Client: How does a binder grip a surface where flexible, positively charged lysines and arginines lie beside hydrophobic side chains and exposed backbone? That is the problem at this site on a DUF1971 domain-containing protein from Erythrobacteraceae.

The target sequence is: MSEARLKTYRQIGPFDETSLPAGLLAEHRLKPGTWGRLEMIAGAVMLVWDDEAGGRERLSAGDIARIPPQRPHHLEPEGPFTLSIAFQRPA

The starting design, an 81-residue helical minibinder, is: MRKEYARLSEMIQDAWEAAEEDPKEFLRLYRQFSDEYFKVRREFLADKNPSEKEFAYMSLFEWAYNEALADFRRVEKRLAQ

The predicted pose of the binder on its target:
Amino acid sequence: MSEARLKTYRQIGPFDETSLPAGLLAEHRLKPGTWGRLEMIAGAVMLVWDDEAGGRERLSAGDIARIPPQRPHHLEPEGPFTLSIAFQRPA
Amino acid sequence: MRKEYARLSEMIQDAWEAAEEDPKEFLRLYRQFSDEYFKVRREFLADKNPSEKEFAYMSLFEWAYNEALADFRRVEKRLAQ
């Protein structure tokens, strides 16, 4: 089975609770054609999906989440954390 | 999200995507983002009662403007050689 391969074109972070841009705690989305790779380095956050399908994912150290293009979401910190974000496109 | 913020978000993401493989396009896109950012920022600063979400989005775009500025200057210097 082939899996779509993604290439990182921009890495941002690492962020902690003092450096994370506040807009990521409000509803936002990635542009068409861009996937996000959220990597939890320490602590925990909730990844919350803001579309009608909804859903919440608790992410803790070592977890990686894939964020599809155009899907509205936001982060809710659950105490101190460190995380990193990669912007990706099909290779 | 307001239309203006959605536009800014896409503009910076487009610029970041161009930065790796198309440095002239990156410079063009960053300048467009910067121009739009300052227009939206001017309107934000004129608002006497901005919402918490507006503060959060303006914080994000200020961060993005500054984060990409170092890249912009590096690419600009490279292309000037």
């Amino acid at each position: 089975m082939s899996e779509a391969r993604l290439k990182t074109y921009r890495q941002i972070g690492p962020f902690d609770e003092t450096s994370l841009p506040a807009g990521l705690l409000a509803e936002h989305r990635l542009k068409p054609g861009t996937w996000g790779r959220l990597e939890m380095i320490a602590g925990a956050v909730m990844l919350v999906w803001d579309d009608e399908a909804g859903g919440r994912e608790r992410l803790s150290a070592g977890d990686i989440a894939r964020i599809p293009p155009q899907r509205p979401h936001h982060l809710e910190p659950e105490g101190p954390f460190t995380l990193s974000i990669a912007f990706q496109r099909p290779a | 999200m307001r239309k203006e913020y959605a536009r800014l978000s896409e503009m910076i993401q487009d610029a970041w995507e161009a930065a790796e493989e198309d440095p002239k396009e990156f410079l063009r896109l960053y300048r467009q983002f910067s121009d739009e950012y300052f227009k939206v920022r001017r309107e934000f600063l004129a608002d006497k009662n901005p919402s918490e979400k507006e503060f959060a989005y303006m914080s994000l775009f200020e961060w993005a403007y500054n984060e990409a500025l170092a890249d912009f200057r590096r690419v600009e210097k490279r292309l000037a050689q």

Consultant: We can weigh charge, shape and hydrogen bonding by comparing each mutant with the parent sequence, meaning the best design up to that point. All structures and outcomes here are computed predictions, with no binding measurements behind them.

Client: What does Asp71 to Ala do, in the binder's third helix?

Consultant: It is predicted to be deleterious. Asp71 forms a salt bridge with target Arg10, whereas alanine makes no lasting contact, so the charge probably matters. Binder Gln13 and Glu17 also lose their packing against target Phe87 and Arg89, respectively. The parent sequence stays.

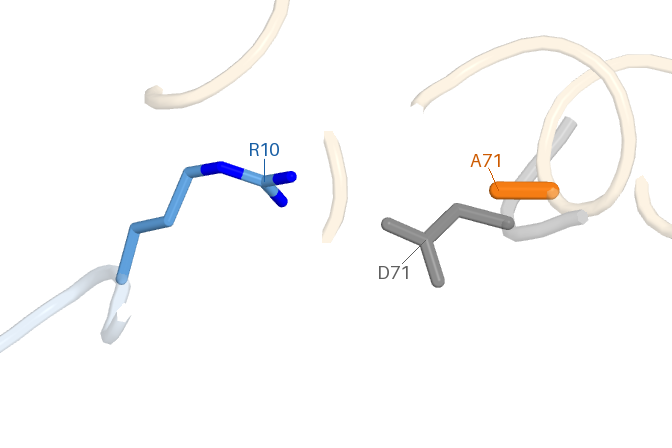
Binder Asp71 to Ala, with the old side chain gray, the new one orange and target Arg10 blue. These views use one predicted model apiece and draw its polar contacts as dashes; some don't hold up in repeat predictions, and the text doesn't count them.

Client: And Glu10 to Tyr, in the first helix?

Consultant: This one is predicted to be beneficial. Glutamate only grazes Lys31 and Pro32 in a target loop, while tyrosine rests against both, plausibly because a flat ring suits their hydrocarbon portions. Binder Glu20 also gains packing with target Tyr9 and a salt bridge to Arg89. This mutant becomes the parent sequence.

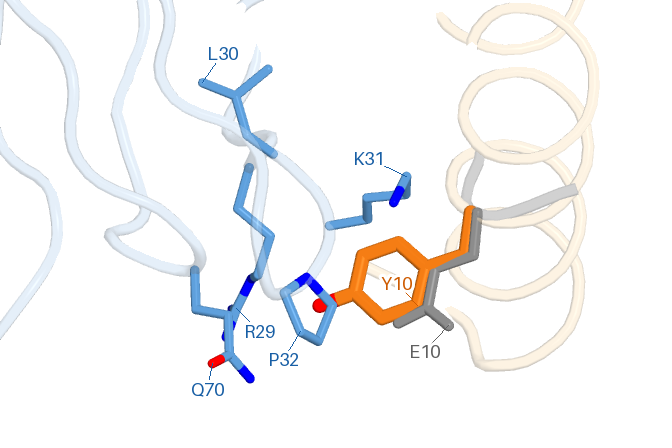
Binder Glu10 to Tyr, near target Arg29, Lys31 and Pro32.

Client: What about Glu20 to Trp in the first helix, with Ala56 to Met in the third?

Consultant: Together they are predicted to be neutral, and neither is kept. Trp20 trades salt bridges with target Lys7 and Arg89 for packing against them, still touching Tyr9. Met56 retains the contact with target Ala22 and the backbone hydrogen bond to Gly23, adding contacts with Leu25 and Ala26. Gains may offset losses, or both mutations may matter little.

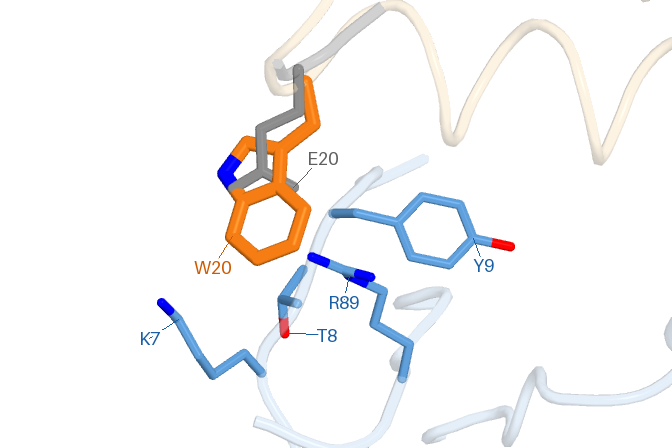
Binder Glu20 to Trp, near target Lys7, Tyr9 and Arg89.

Client: Suppose Tyr10 to Asp comes with the third-helix mutation Tyr57 to Val?

Consultant: That pair is predicted to be strongly deleterious. Asp10 gains a salt bridge to target Arg29 and still touches Lys31, but leaves Pro32. Val57 loses tyrosine's packing against target Ala26 and its hydrogen bond to the Glu27 backbone. Other first-helix packing goes too. Either lost ring could be responsible.

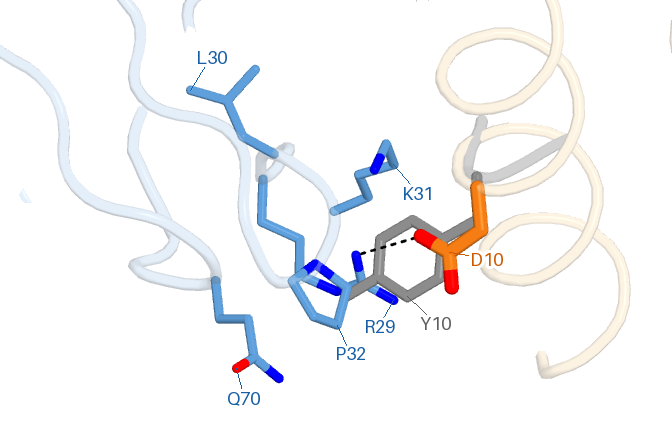
Binder Tyr10 to Asp, near target Arg29, Lys31 and Pro32.

Client: How does Glu20 to His fare alongside Glu67 to Ile, which lies in the third helix?

Consultant: The predicted effect is deleterious. His20 gives up the contacts with target Lys7, Tyr9 and Arg89, and Ile67 merely brushes target Arg10, where glutamate forms a salt bridge. Lost charge pairing is a likely cause, though the two mutations' shares cannot be separated here.

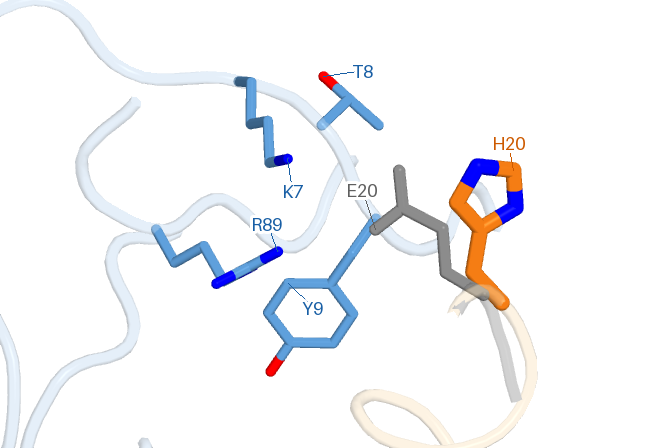
Binder Glu20 to His, near target Lys7, Tyr9 and Arg89.

Client: And Glu17 to Ser in the first helix, with Glu67 to Met?

Consultant: This mutant is predicted to be deleterious. Glu17 pairs with both Lys31 and Arg89 of the target, whereas the short serine only touches Tyr9 and makes a backbone hydrogen bond to Arg89. Met67 swaps the bridge to target Arg10 for contact with Ile12. These contacts apparently cannot replace the salt bridges.

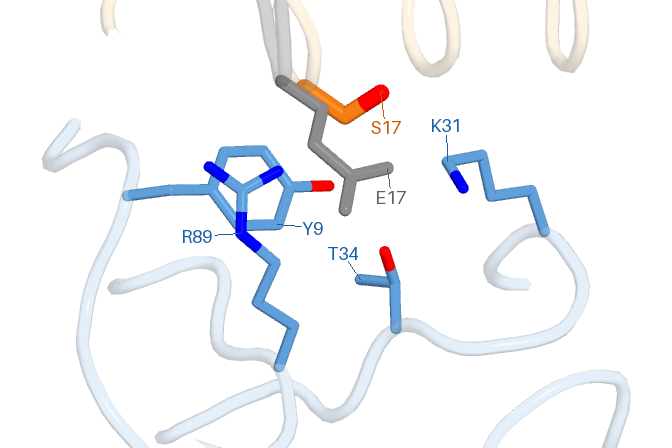
Binder Glu17 to Ser, near target Tyr9, Lys31 and Arg89.

Client: What does Asp14 to Gln do, in the first helix?

Consultant: A strongly deleterious effect is predicted. Asp14 lies against target Lys31 and forms a salt bridge with it. With glutamine, the binder cannot be placed reliably on the target, so its new contacts are unknown. A negative charge beside that lysine may help anchor the helix.

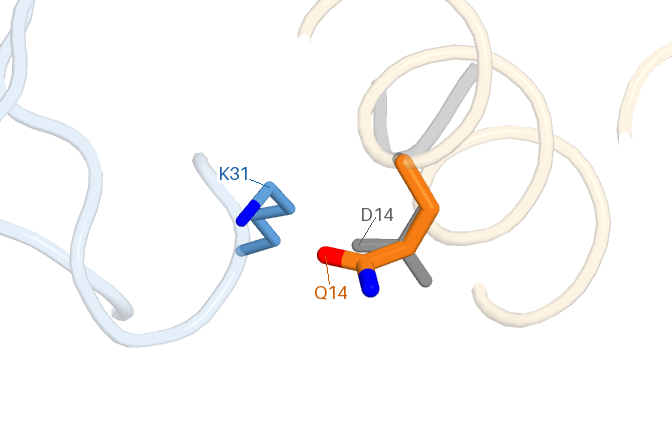
Binder Asp14 to Gln beside target Lys31, with the mutant laid onto the parent's pose.

Client: What happens with Tyr10 to Phe?

Consultant: It is predicted to be neutral, so tyrosine stays. Phenylalanine lies against target Lys31 and Pro32 as tyrosine does, and also reaches Arg29. This suggests that the ring does the work and the hydroxyl is dispensable.

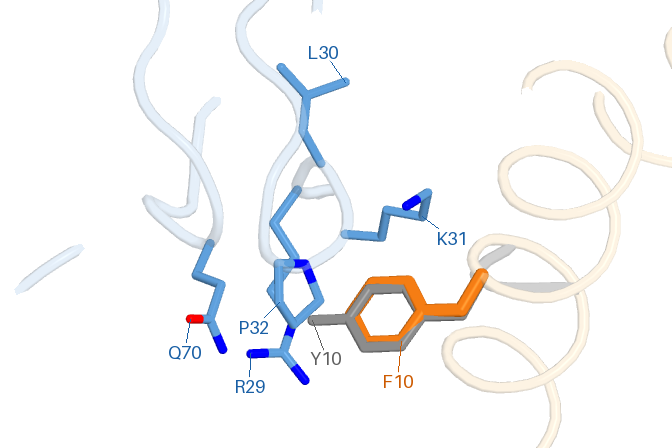
Binder Tyr10 to Phe, near target Arg29, Lys31 and Pro32.

Client: And Asp71 to Ala, now that the parent sequence carries Tyr10?

Consultant: Again it is predicted to be deleterious. The bridge to target Arg10 disappears, and binder Glu20 loses its bridges to target Lys7 and Arg89. The same outcome in both backgrounds supports a role for this acid.

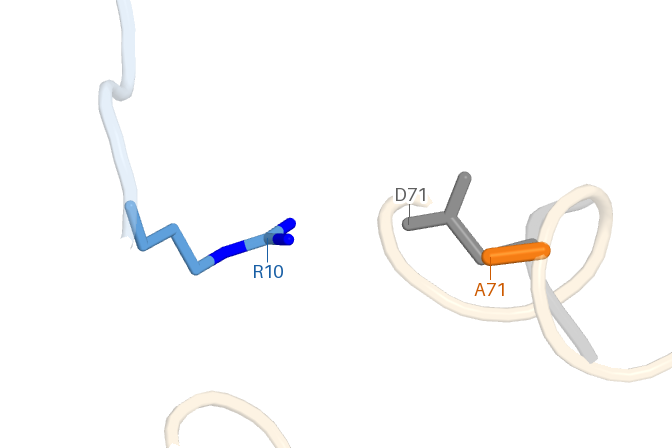
Binder Asp71 to Ala, beside target Arg10.

Client: What about Glu67 to Leu?

Consultant: Leucine is predicted to be deleterious. It rests against target Arg10 but cannot pair with its charge as glutamate does, and binder Glu20 loses its salt bridges as well. Simply touching this arginine seems insufficient.

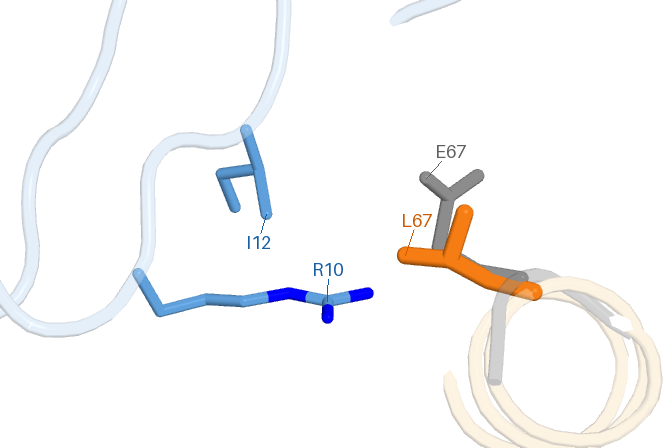
Binder Glu67 to Leu, near target Arg10 and Ile12.

Client: How does Trp63 to Asp fare, in the third helix?

Consultant: It is predicted to be strongly deleterious. Tryptophan covers a hydrophobic patch formed by target Ile12, Phe15 and Pro21, while the mutant has no dependable modelled placement. A small, charged side chain presumably leaves the patch uncovered and is costly to bury there.

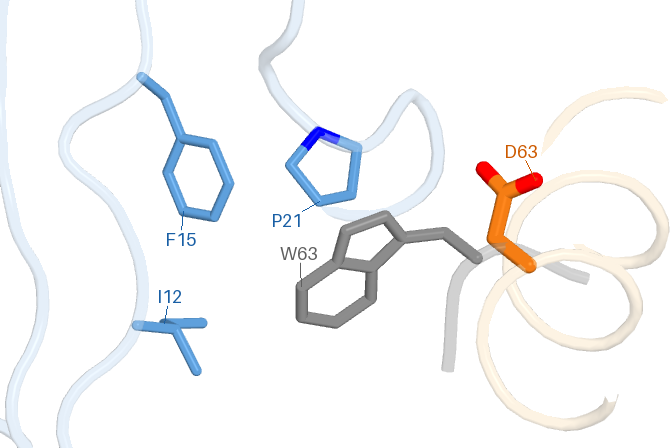
Binder Trp63 to Asp, near target Ile12, Phe15 and Pro21.

Client: Suppose Glu17 to Trp is combined with Glu20 to Phe?

Consultant: The combination is predicted to be strongly deleterious. Trp17 touches target Tyr9 and Arg89, and Phe20 touches target Lys7 and Tyr9, but the glutamates' bridges to Lys7, Lys31 and Arg89 are gone. Since an earlier mutant tolerates a ring at position 20, losing Glu17 is the likelier cause, though no mutant isolates it.

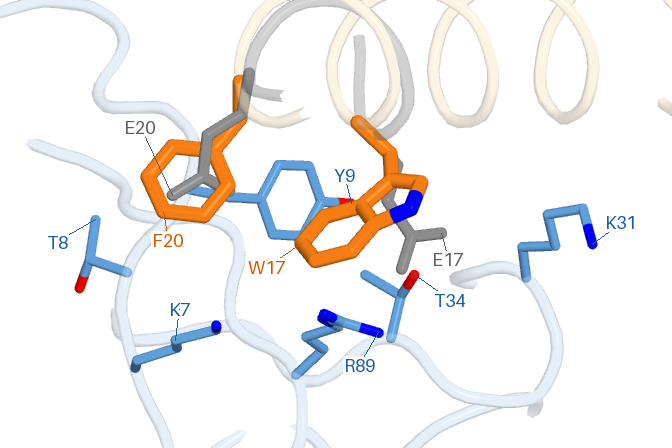
Binder Glu17 to Trp and Glu20 to Phe, near target Lys7, Tyr9, Lys31 and Arg89.

Client: And Leu60 to Phe, in the third helix?

Consultant: That mutation is predicted to be deleterious. Leucine fits against target Pro21 and Gly23, whereas phenylalanine keeps only Pro21. The larger, rigid ring may fit poorly so close to the target backbone.

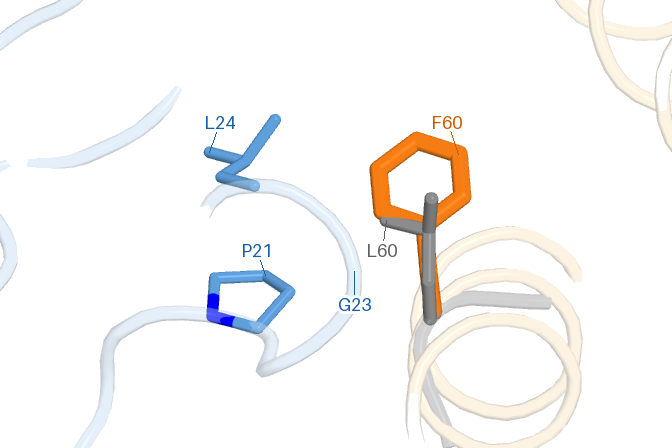
Binder Leu60 to Phe, near target Pro21, Gly23 and Leu24.

Client: What does Glu67 to Met do on its own?

Consultant: Alone, it is also predicted to be deleterious. Methionine lies against target Arg10 and Ile12, but the bridge to Arg10 is lost, along with binder Glu20's contacts. Every mutant with a hydrophobic residue at position 67 fares worse, which points to a need for the charge.

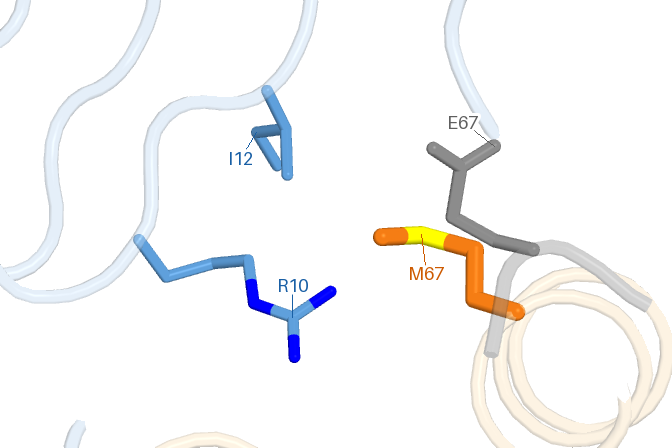
Binder Glu67 to Met, near target Arg10 and Ile12.

Client: What about Gln13 to Met, in the first helix?

Consultant: The predicted effect is strongly deleterious. Glutamine hydrogen bonds to the backbone of target Arg29 and Lys31 while nestling against Leu30, Lys31 and Phe87. With methionine, the binder's position is uncertain. The two side chains are similar in size, so the amide's hydrogen bonds are probably what is missed.

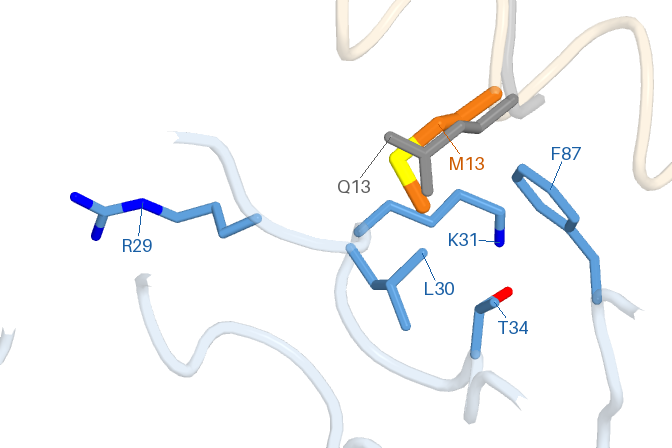
Binder Gln13 to Met near target Arg29, Leu30, Lys31 and Phe87, with the mutant laid onto the parent's pose.

Client: And Tyr10 to Gln?

Consultant: Glutamine here is predicted to be strongly deleterious. The ring that covers target Lys31 and Pro32 is removed, and no trustworthy arrangement of the complex emerges. That fits a preference for an aromatic residue, although the contacts don't explain why the starting design finds a pose with glutamate there.

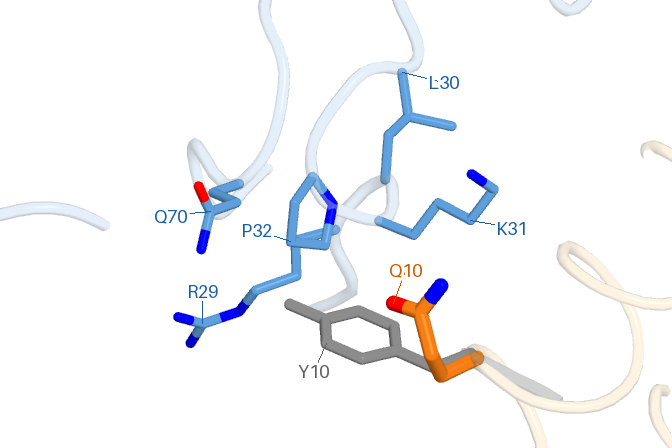
Binder Tyr10 to Gln near target Lys31 and Pro32, with the mutant laid onto the parent's pose.

Client: How does Ala19 to Leu in the first helix fare with Ser59 to Asp in the third?

Consultant: The pair is predicted to be beneficial, and both mutations enter the parent sequence. Ser59 only skims target Ala22, whereas aspartate sits against it and hydrogen bonds to its backbone. Ala19 makes no lasting target contact, and leucine just brushes target Arg10. Meanwhile, binder Gln13 loses contact with target Phe87, and binder Glu20 with target Lys7 and Tyr9. The new hydrogen bond is a plausible source of the gain, but leucine could also steady the binder's helices, so neither gets sole credit.

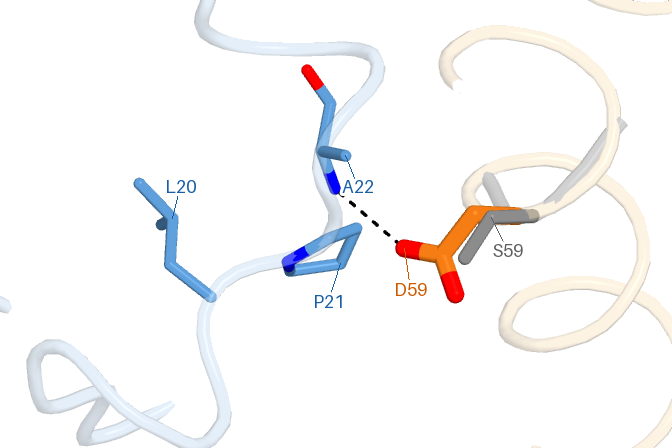
Binder Ser59 to Asp, near target Leu20, Pro21 and Ala22.

Client: Which design is best overall?

Consultant: The one carrying Glu10 to Tyr, Ala19 to Leu and Ser59 to Asp. Together these are predicted to be strongly beneficial relative to the start, and the interface is modelled with confidence.

Its sequence is: MRKEYARLSYMIQDAWEALEEDPKEFLRLYRQFSDEYFKVRREFLADKNPSEKEFAYMDLFEWAYNEALADFRRVEKRLAQ

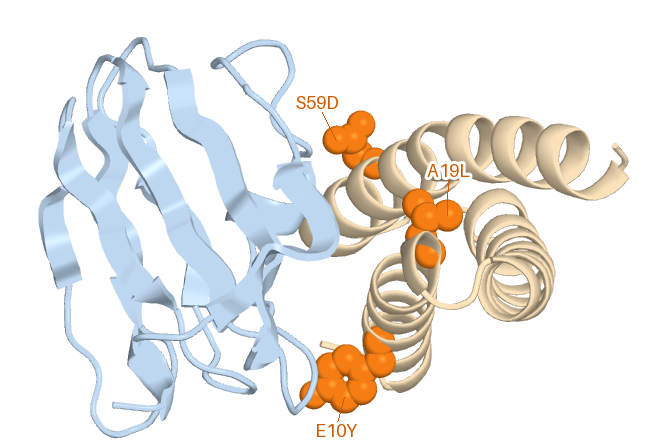
The final complex, with the target pale blue, the binder pale orange and the side chains that differ from the start as orange spheres.

Client: So what does this target want from a binder?

Consultant: The predictions favor acids facing its positive charges: binder Asp14 at target Lys31, binder Glu67 and Asp71 at target Arg10, and probably binder Glu17 between target Lys31 and Arg89. Position 20 appears more forgiving.

They also favor an aromatic ring at binder position 10 over target Lys31 and Pro32, and glutamine at 13 to bond with that loop's backbone. On the binder's third helix, they favor Trp63 on the hydrophobic patch and Leu60 beside target Pro21 and Gly23. Binder Tyr57 and Asp59 hydrogen bond to the target backbone, though their value, like that of Leu19, is inferred only from paired mutations.

The things to avoid, on these predictions, are trading the key salt bridges for hydrophobic contact, replacing the rings at 10 or 63 with smaller polar residues, removing the amide at 13, and putting a bulky ring at 60.